Student: The target is an HTH cro/C1-type domain-containing protein: MPHSVDVHVGRQLKQIRTLRRLSQTDVARRLGLSFQQIQKYEIGSNRIAASRLFELANILDVSTSYFFEGLDADSEGAADSAMDIVQAVASIKDEKTKSRIITFIEDVAGATVTRRAS

The starting minibinder is: HEEDEEEERRERREKEREEIVEEILEALQRFRRRVLEKEIDPEEVIESIRKKQRYYLERGDGDDELGRALRKIGEKLIKLIERVQ

Modelled complex:
């Protein structure tokens, strides 16, 4: 039976790994693990030891506390704040307004990113 | 410039922009954590947010929908950073 904390930690791992554009194999190689072990971590079926979380935090350039964000709050913590912003932008129906808001957010973050997956 | 024929291109660009916003906000959460560890000055970030909010409001010239969105989004961004002060 997967523990709810392990599921949450696994979701946080997948989220930051994806943001860093690393495959499960990429992360596994850096840790000397199989990609199946990373996959099991991300779905919460394998518990991640504290020492392993420290290694993952270093590889992914986050604090170890990143993996536990949102557990302490009633799902209304810092993650909710960021998602609240994303939802507010998505609810803007006027395309011109939405585009300007996205540009504003990009300016604030200091990122001028053109993302093309293919 | 853009062809008139492609609503599909417009929809694809819009999806890509929303994904970019999500990634940027996650990066801002990581940035906020570093401020909690006292590596970066949050006041400078907040000042930058307010300055850019004002900049975009001035370019909106009486557009109530843009103005409301800028104020709402700007306040949410500042609150995201302020929690480290």
């Amino acid at each position: 039976m997967p523990h709810s904390v392990d599921v949450h930690v696994g979701r946080q791992l997948k989220q930051i790994r994806t943001l860093r554009r690393l495959s499960q194999t990429d992360v596994a190689r850096r840790l000397g693990l199989s990609f199946q072990q990373i996959q099991k971590y991300e779905i919460g079926s394998n518990r991640i030891a504290a020492s392993r979380l420290f290694e993952l935090a270093n590889i992914l350039d986050v604090s170890t506390s990143y993996f536990f964000e949102g557990l302490d709050a009633d799902s209304e913590g810092a993650a909710d704040s960021a998602m609240d912003i994303v939802q507010a932008v998505a609810s803007i129906k006027d395309e011109k307004t939405k585009s300007r808001i996205i540009t504003f957010i990009e300016d604030v973050a200091g990122a001028t990113v053109t993302r093309r997956a293919s | 410039h853009e062809e008139d024929e492609e609503e599909e291109r417009r929809e694809r660009r819009e999806k890509e922009r929303e994904e970019i916003v999500e990634e940027i906000l996650e990066a801002l959460q990581r940035f906020r954590r570093r401020v909690l560890e006292k590596e970066i000055d949050p006041e400078e970030v907040i000042e930058s947010i307010r300055k850019k909010q004002r900049y975009y409001l001035e370019r909106g010239d009486g557009d109530d929908e843009l103005g409301r969105a800028l104020r709402k989004i700007g306040e949410k961004l500042i609150k995201l950073i302020e929690r480290v002060q």

Where does it sit?

Tutor: On a largely helical target surface, including hydrophobic Ile85, Ile101 and Phe104 and acidic Asp84 and Asp107. All structures and outcomes here are model predictions, so experiments might disagree. Edited residues are the binder's, and their contact partners are the target's. Each step is compared with the parent sequence, the best design so far.

Student: What do Glu14→Gln, Glu23→Ile and Leu25→Gln do? Glu14 has no steady partner, Glu23 pairs with Arg115, and Leu25 rests against Val86.

Tutor: The variant scores about the same, so the parent stays. The pose shifts, with Ile23 grazing Ile102 and Glu106, and Gln25 grazing Met83.

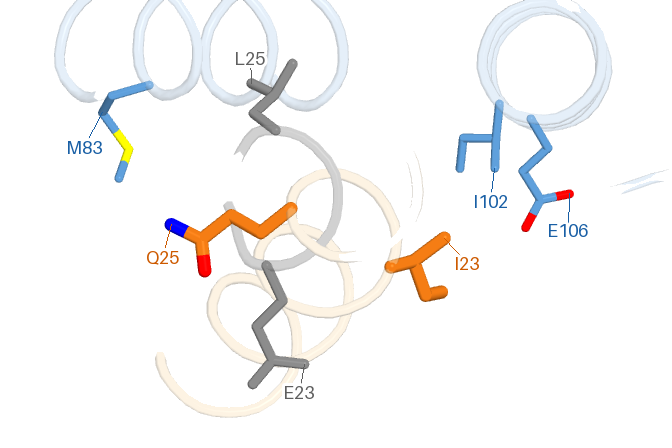
Glu23→Ile and Leu25→Gln near Met83, Ile102 and Glu106, with old side chains gray, new ones orange and target residues blue. Throughout, dashed lines are the polar contacts of just the one model drawn; the discussion ignores those that don't recur across predictions.

Student: And Glu22→Asp, Leu25→Ile and Leu77→Arg? Glu22 is free of the target, Leu25 meets Val86, and Leu77 contacts Ile85, Phe104 and Val108.

Tutor: This scores far below the parent and yields no reliable pose. Burying arginine's charge in a hydrophobic patch is a plausible cause.

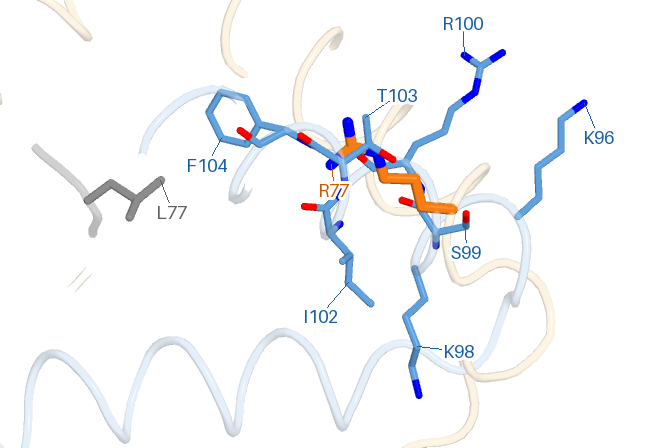
Leu77→Arg, overlaid on the earlier pose, with target Arg100, Ile102 and Phe104.

Student: What about Glu18→Arg, Gln29→His and Arg83→Val? Glu18 lacks a partner, Gln29 brushes Ala82, and Arg83 brushes Gly77, Ala78 and Ser81.

Tutor: Predicted binding is essentially unchanged, and the edits are dropped. Val83 settles against Gly77 and Ala78, while the others make no lasting contact.

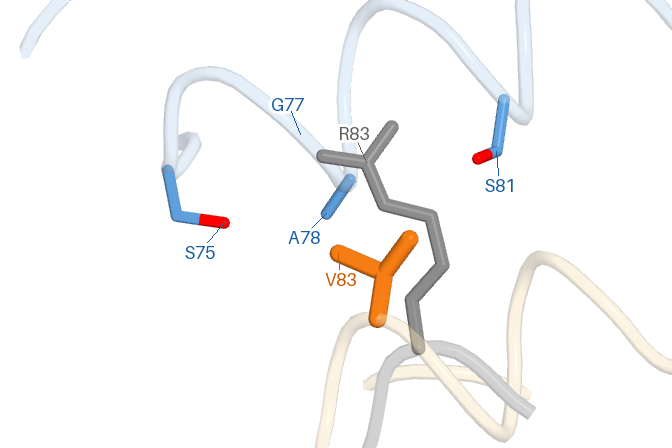
Arg83→Val near target Gly77, Ala78 and Ser81.

Student: How about Glu22→Leu and Arg32→Gln? Only Arg32 touches the target, at Ala78.

Tutor: The pair is predicted to bind better and gives the new parent sequence. Gln32 hydrogen-bonds to Ala78's backbone, while Leu22 has no steady partner. The pose shifts, bringing binder Glu23 to Thr114 and binder Ile24 to Val113. That repositioning may help, but neither edit can be credited alone.

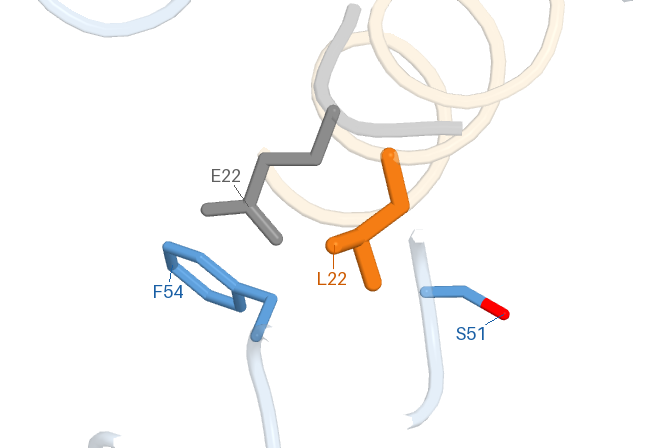
Glu22→Leu with target Ser51 and Phe54.

Student: What of Ile73→Thr, Leu77→Val and Leu80→Met? Ile73 contacts Ile101, Phe104 and Ile105; Leu77 contacts Ile85, Phe104 and Val108; Leu80 contacts Ser81, Ala82 and Ile85.

Tutor: They are predicted to destabilize the complex greatly, leaving no dependable pose. Smaller side chains at 73 and 77, one of them polar, probably fill the hydrophobic interface poorly.

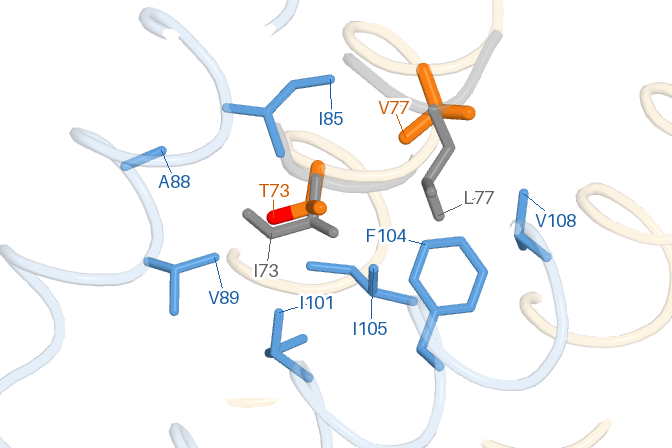
Ile73→Thr and Leu77→Val near target Ile85, Ile101 and Phe104.

Student: And Ile20→Val with Lys76→Asn? Ile20 meets Val113 and Arg115, while Lys76 lies along Ile85 and Ala88 and forms a salt bridge with Asp84.

Tutor: That step scores below the parent. Val20 only skims Ile102, and Asn76 keeps just Ile85. Short, neutral asparagine cannot replace the salt bridge, which may contribute.

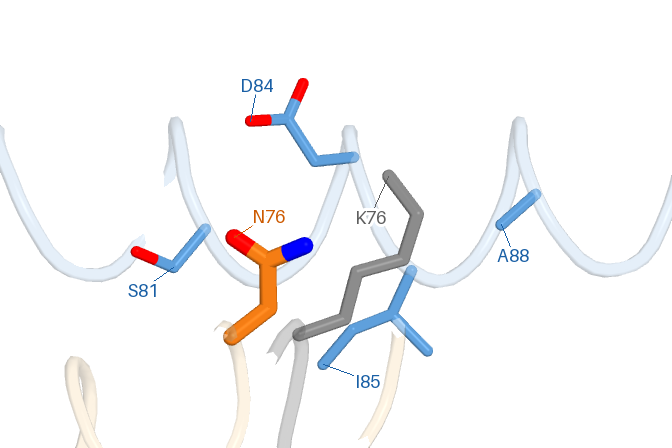
Lys76→Asn near target Asp84, Ile85 and Ala88.

Student: What happens with Glu23→Ser, Lys52→Tyr and Glu65→Lys? Glu23 contacts Val113 and Thr114, Lys52 touches Phe104 and Val108 and pairs with Asp107, and Glu65 sits near like-charged Asp94.

Tutor: The variant is predicted to bind worse. Ser23 loses contact, Tyr52 retains only Phe104, and Lys65 grazes Asp94 and Thr97. The lost contacts, including the salt bridge, seem to outweigh any relief from repulsion.

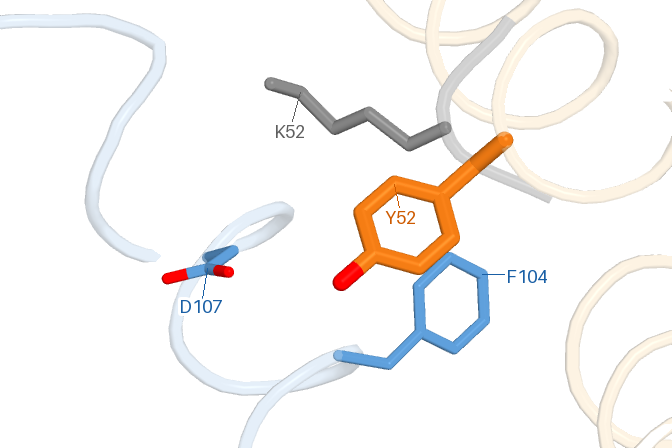
Lys52→Tyr near target Phe104 and Asp107.

Student: How about Glu18→Thr, Val21→Gly and Glu26→Arg? Val21 rests against Val86, and neither glutamate has a steady partner.

Tutor: This scores far above the parent and replaces it. Thr18 meets Arg20, Gly21 lightly touches Leu19 and Val86, and Arg26 forms a salt bridge with Glu69. Binder Leu22 now reaches Tyr66. Removing bulk at 21 may let the first helix settle while the charge pair holds it, though the effects are not separated.

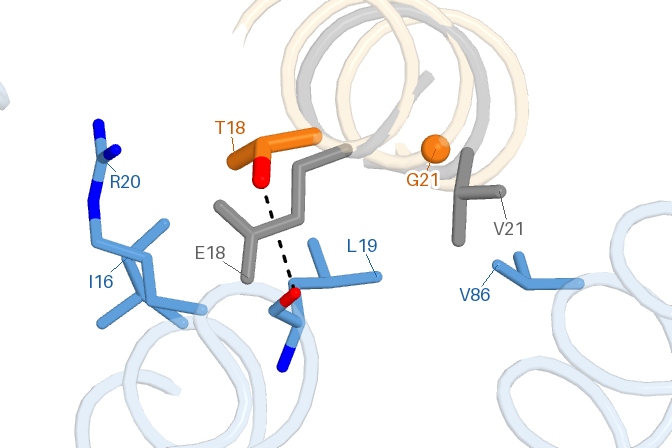
Glu18→Thr and Val21→Gly near target Leu19, Arg20 and Val86.

Student: And Leu22→Trp, Ile24→Leu and Ile73→Phe? Leu22 contacts Ile16, Leu19 and Tyr66; Ile24 contacts Val86 and Val89; Ile73 contacts Ile101, Phe104 and Ile105.

Tutor: Predicted binding is far worse. Leu24 keeps its partners, but Trp22 loses Leu19 and Tyr66, and Phe73 leaves Phe104 and Ile105 for neighbors including Ile85 and Ile92. The rings may be too bulky for the original niches.

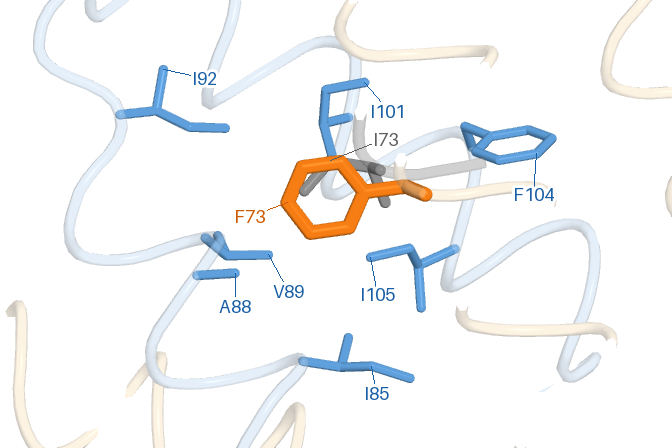
Ile73→Phe near target Ile85, Ile92 and Phe104.

Student: What about Ile20→Gln and Val84→Ala? Ile20 now just brushes Ile102, and Val84 brushes Ser75 and Ala78.

Tutor: Together they score below the parent. Gln20 lies against Ile102, and Ala84 loses contact. The cost may lie elsewhere, as binder Ile24 loses Val89 and binder Gln29 loses its hydrogen bond to Gln12.

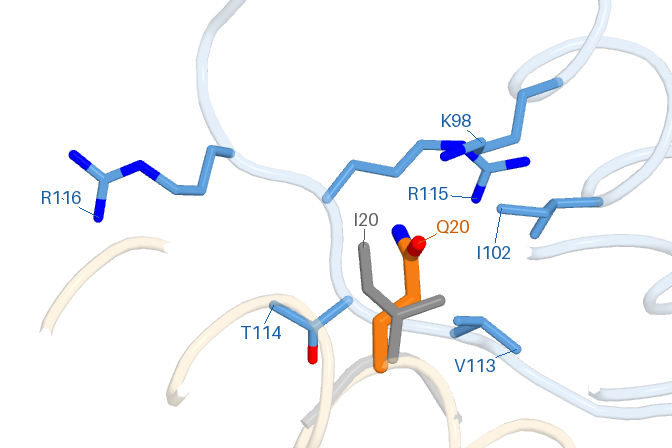
Ile20→Gln with target Ile102, Val113 and Thr114.

Student: What do Leu22→His and Arg26→Tyr do? Leu22 sits among Ile16, Leu19 and Tyr66, and Arg26 pairs with Glu69.

Tutor: They are predicted to destabilize the complex. His22 trades Leu19 for Val62, and Tyr26 touches Glu69 without a salt bridge. Both added polarity at 22 and lost charge at 26 could matter.

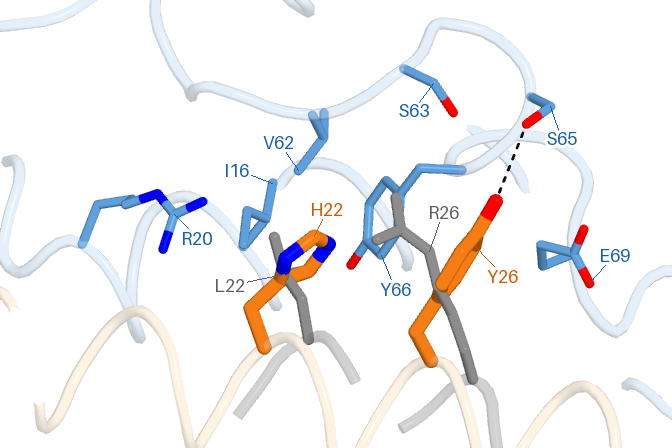
Leu22→His and Arg26→Tyr near target Ile16, Tyr66 and Glu69.

Student: Suppose Leu22→His, at that same patch, comes with Ile24→Gln, where isoleucine meets Val86 and Val89?

Tutor: The result scores far below the parent. The pose shifts, His22 loses steady contact, and Gln24 moves to Ile102 and hydrogen-bonds with Glu106. That bond apparently cannot repay the lost hydrophobic packing.

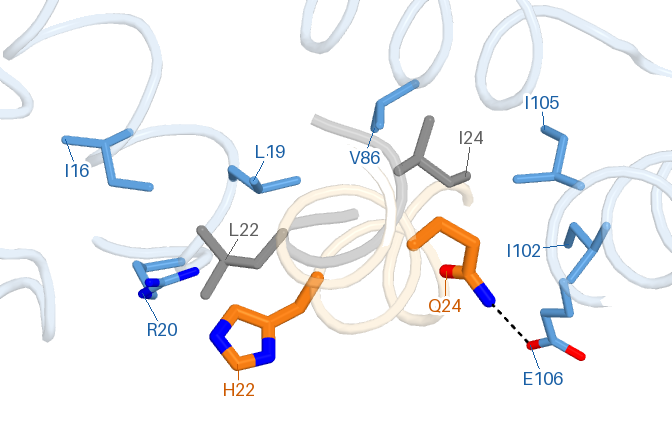
Ile24→Gln and Leu22→His with target Leu19, Val86, Ile102 and Glu106.

Student: And Ile20→Met, Arg30→Gln and Glu65→His? Ile20 skims Ile102, Arg30 skims Ala111, and Glu65 is near Asp94.

Tutor: This variant is predicted to bind worse. Met20 rests on Ile102, Gln30 has no partner, and His65 grazes Thr97. These contacts offer no clear explanation.

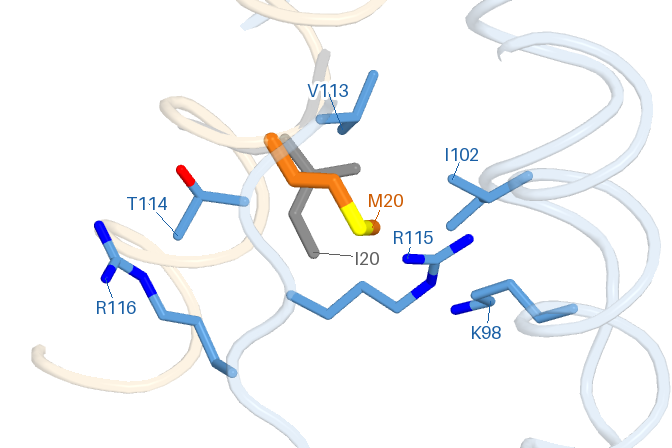
Ile20→Met with target Ile102, Val113 and Thr114.

Student: How about Glu16→Leu, Arg26→Glu and Ile73→Val? Glu16 lacks a partner, Arg26 pairs with Glu69, and Ile73 contacts Ile101, Phe104 and Ile105.

Tutor: The step scores below the parent. Leu16 brushes Arg115 and Val73 keeps the same partners, but Glu26 now faces Glu69. Turning attraction into repulsion is a likely cost.

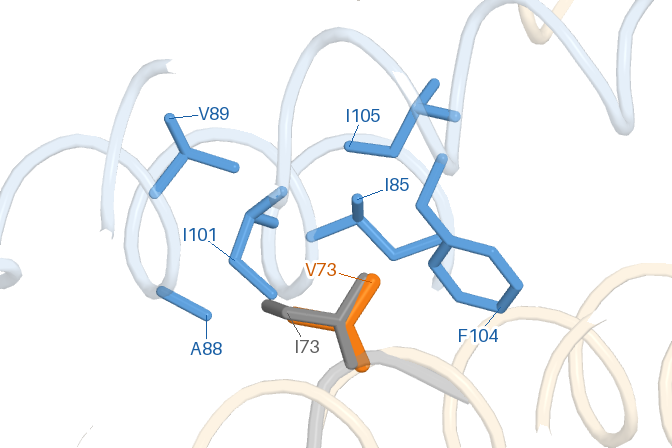
Ile73→Val near target Ile101, Phe104 and Ile105.

Student: What of Arg59→Lys and Glu65→Leu? Arg59 lightly touches Arg100, and Glu65 still neighbors Asp94.

Tutor: The variant scores about level with the parent, which stays. Lys59 loses contact and Leu65 lies against Asp94, suggesting that the repulsion there costs little.

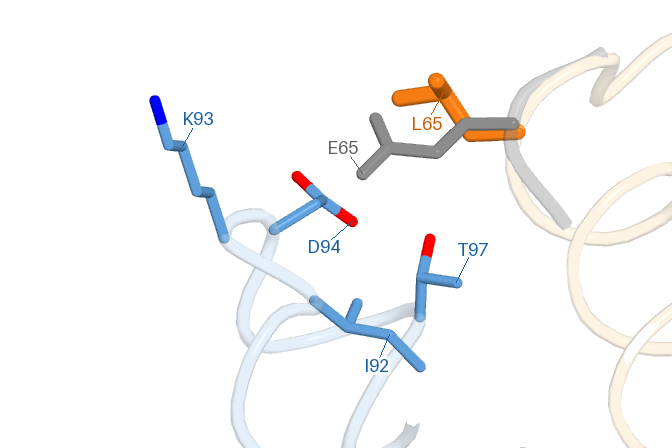
Glu65→Leu near target Asp94 and Thr97.

Student: And Arg17→Leu, Ile24→Gln and Leu66→Glu? Arg17 lies against like-charged Arg21, Ile24 meets Val86 and Val89, and Leu66 contacts Thr97, Arg100 and Ile101.

Tutor: These are predicted to destabilize the complex severely. Leu17 has no partner, and Glu66 pairs with Arg100 but loses Ile101. Again the pose shifts and Gln24 leaves the valines for Ile102, which suggests that 24 needs a hydrophobic side chain.

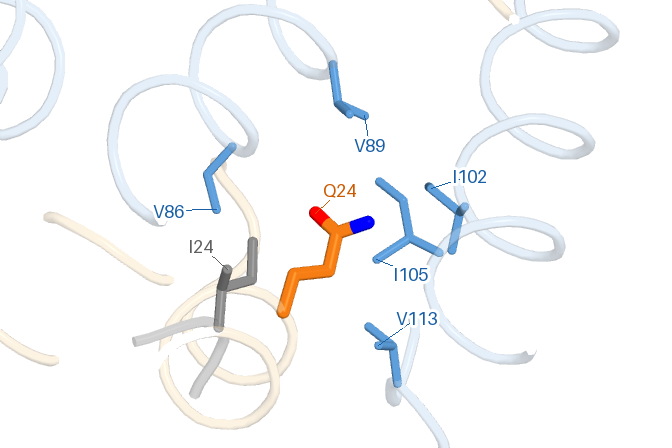
Ile24→Gln with target Val86, Val89 and Ile102.

Student: What about Glu16→Leu, Glu23→Arg and Phe31→Met? Neither glutamate has a steady partner in this parent, and Phe31 contacts Val108 and Ala109.

Tutor: This is predicted to bind better and becomes the parent sequence. Arg23 forms a salt bridge with Glu106, Met31 keeps Ala109, and Leu16 makes no lasting contact. The new charge pair is a plausible reason, though no variant isolates it.

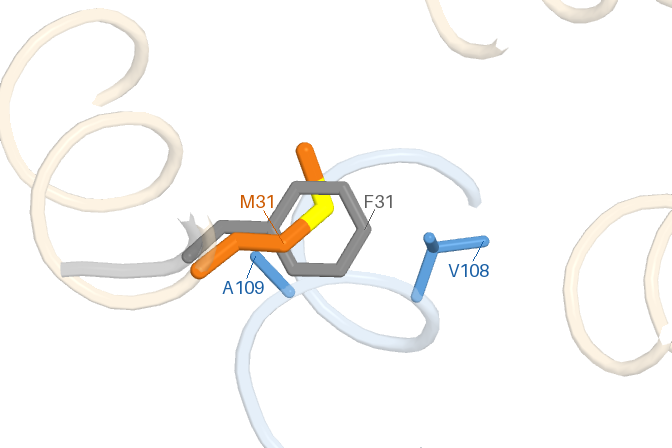
Phe31→Met near target Val108 and Ala109.

Student: Which design is best overall?

Tutor: That one, which scores far above the start. It carries Glu16→Leu, Glu18→Thr, Val21→Gly, Glu22→Leu, Glu23→Arg, Glu26→Arg, Phe31→Met and Arg32→Gln: HEEDEEEERRERREKLRTEIGLRILRALQRMQRRVLEKEIDPEEVIESIRKKQRYYLERGDGDDELGRALRKIGEKLIKLIERVQ

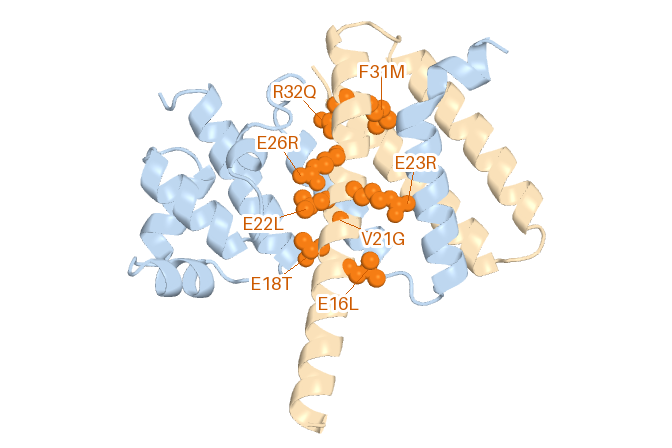
The final complex, with the target pale blue, the binder pale orange and side chains that differ from the start as orange spheres.

Student: So what does this target want from a binder?

Tutor: The predictions favor medium-sized aliphatic side chains at the center: binder Ile73 and Leu77 against the target's Ile85, Ile101 and Phe104 patch, binder Ile24 against Val86 and Val89, and binder Leu22 against Ile16, Leu19 and Tyr66, perhaps helped by a small residue at 21.

Around that center they favor long, positive side chains, with binder Arg23, Arg26, Lys52 and Lys76 meeting target Glu106, Glu69, Asp107 and Asp84, respectively. They disfavor polar groups or bulky rings at the hydrophobic anchors, and removing or reversing the charges that face those acids. Because the edits come in groups, each positional preference remains an inference.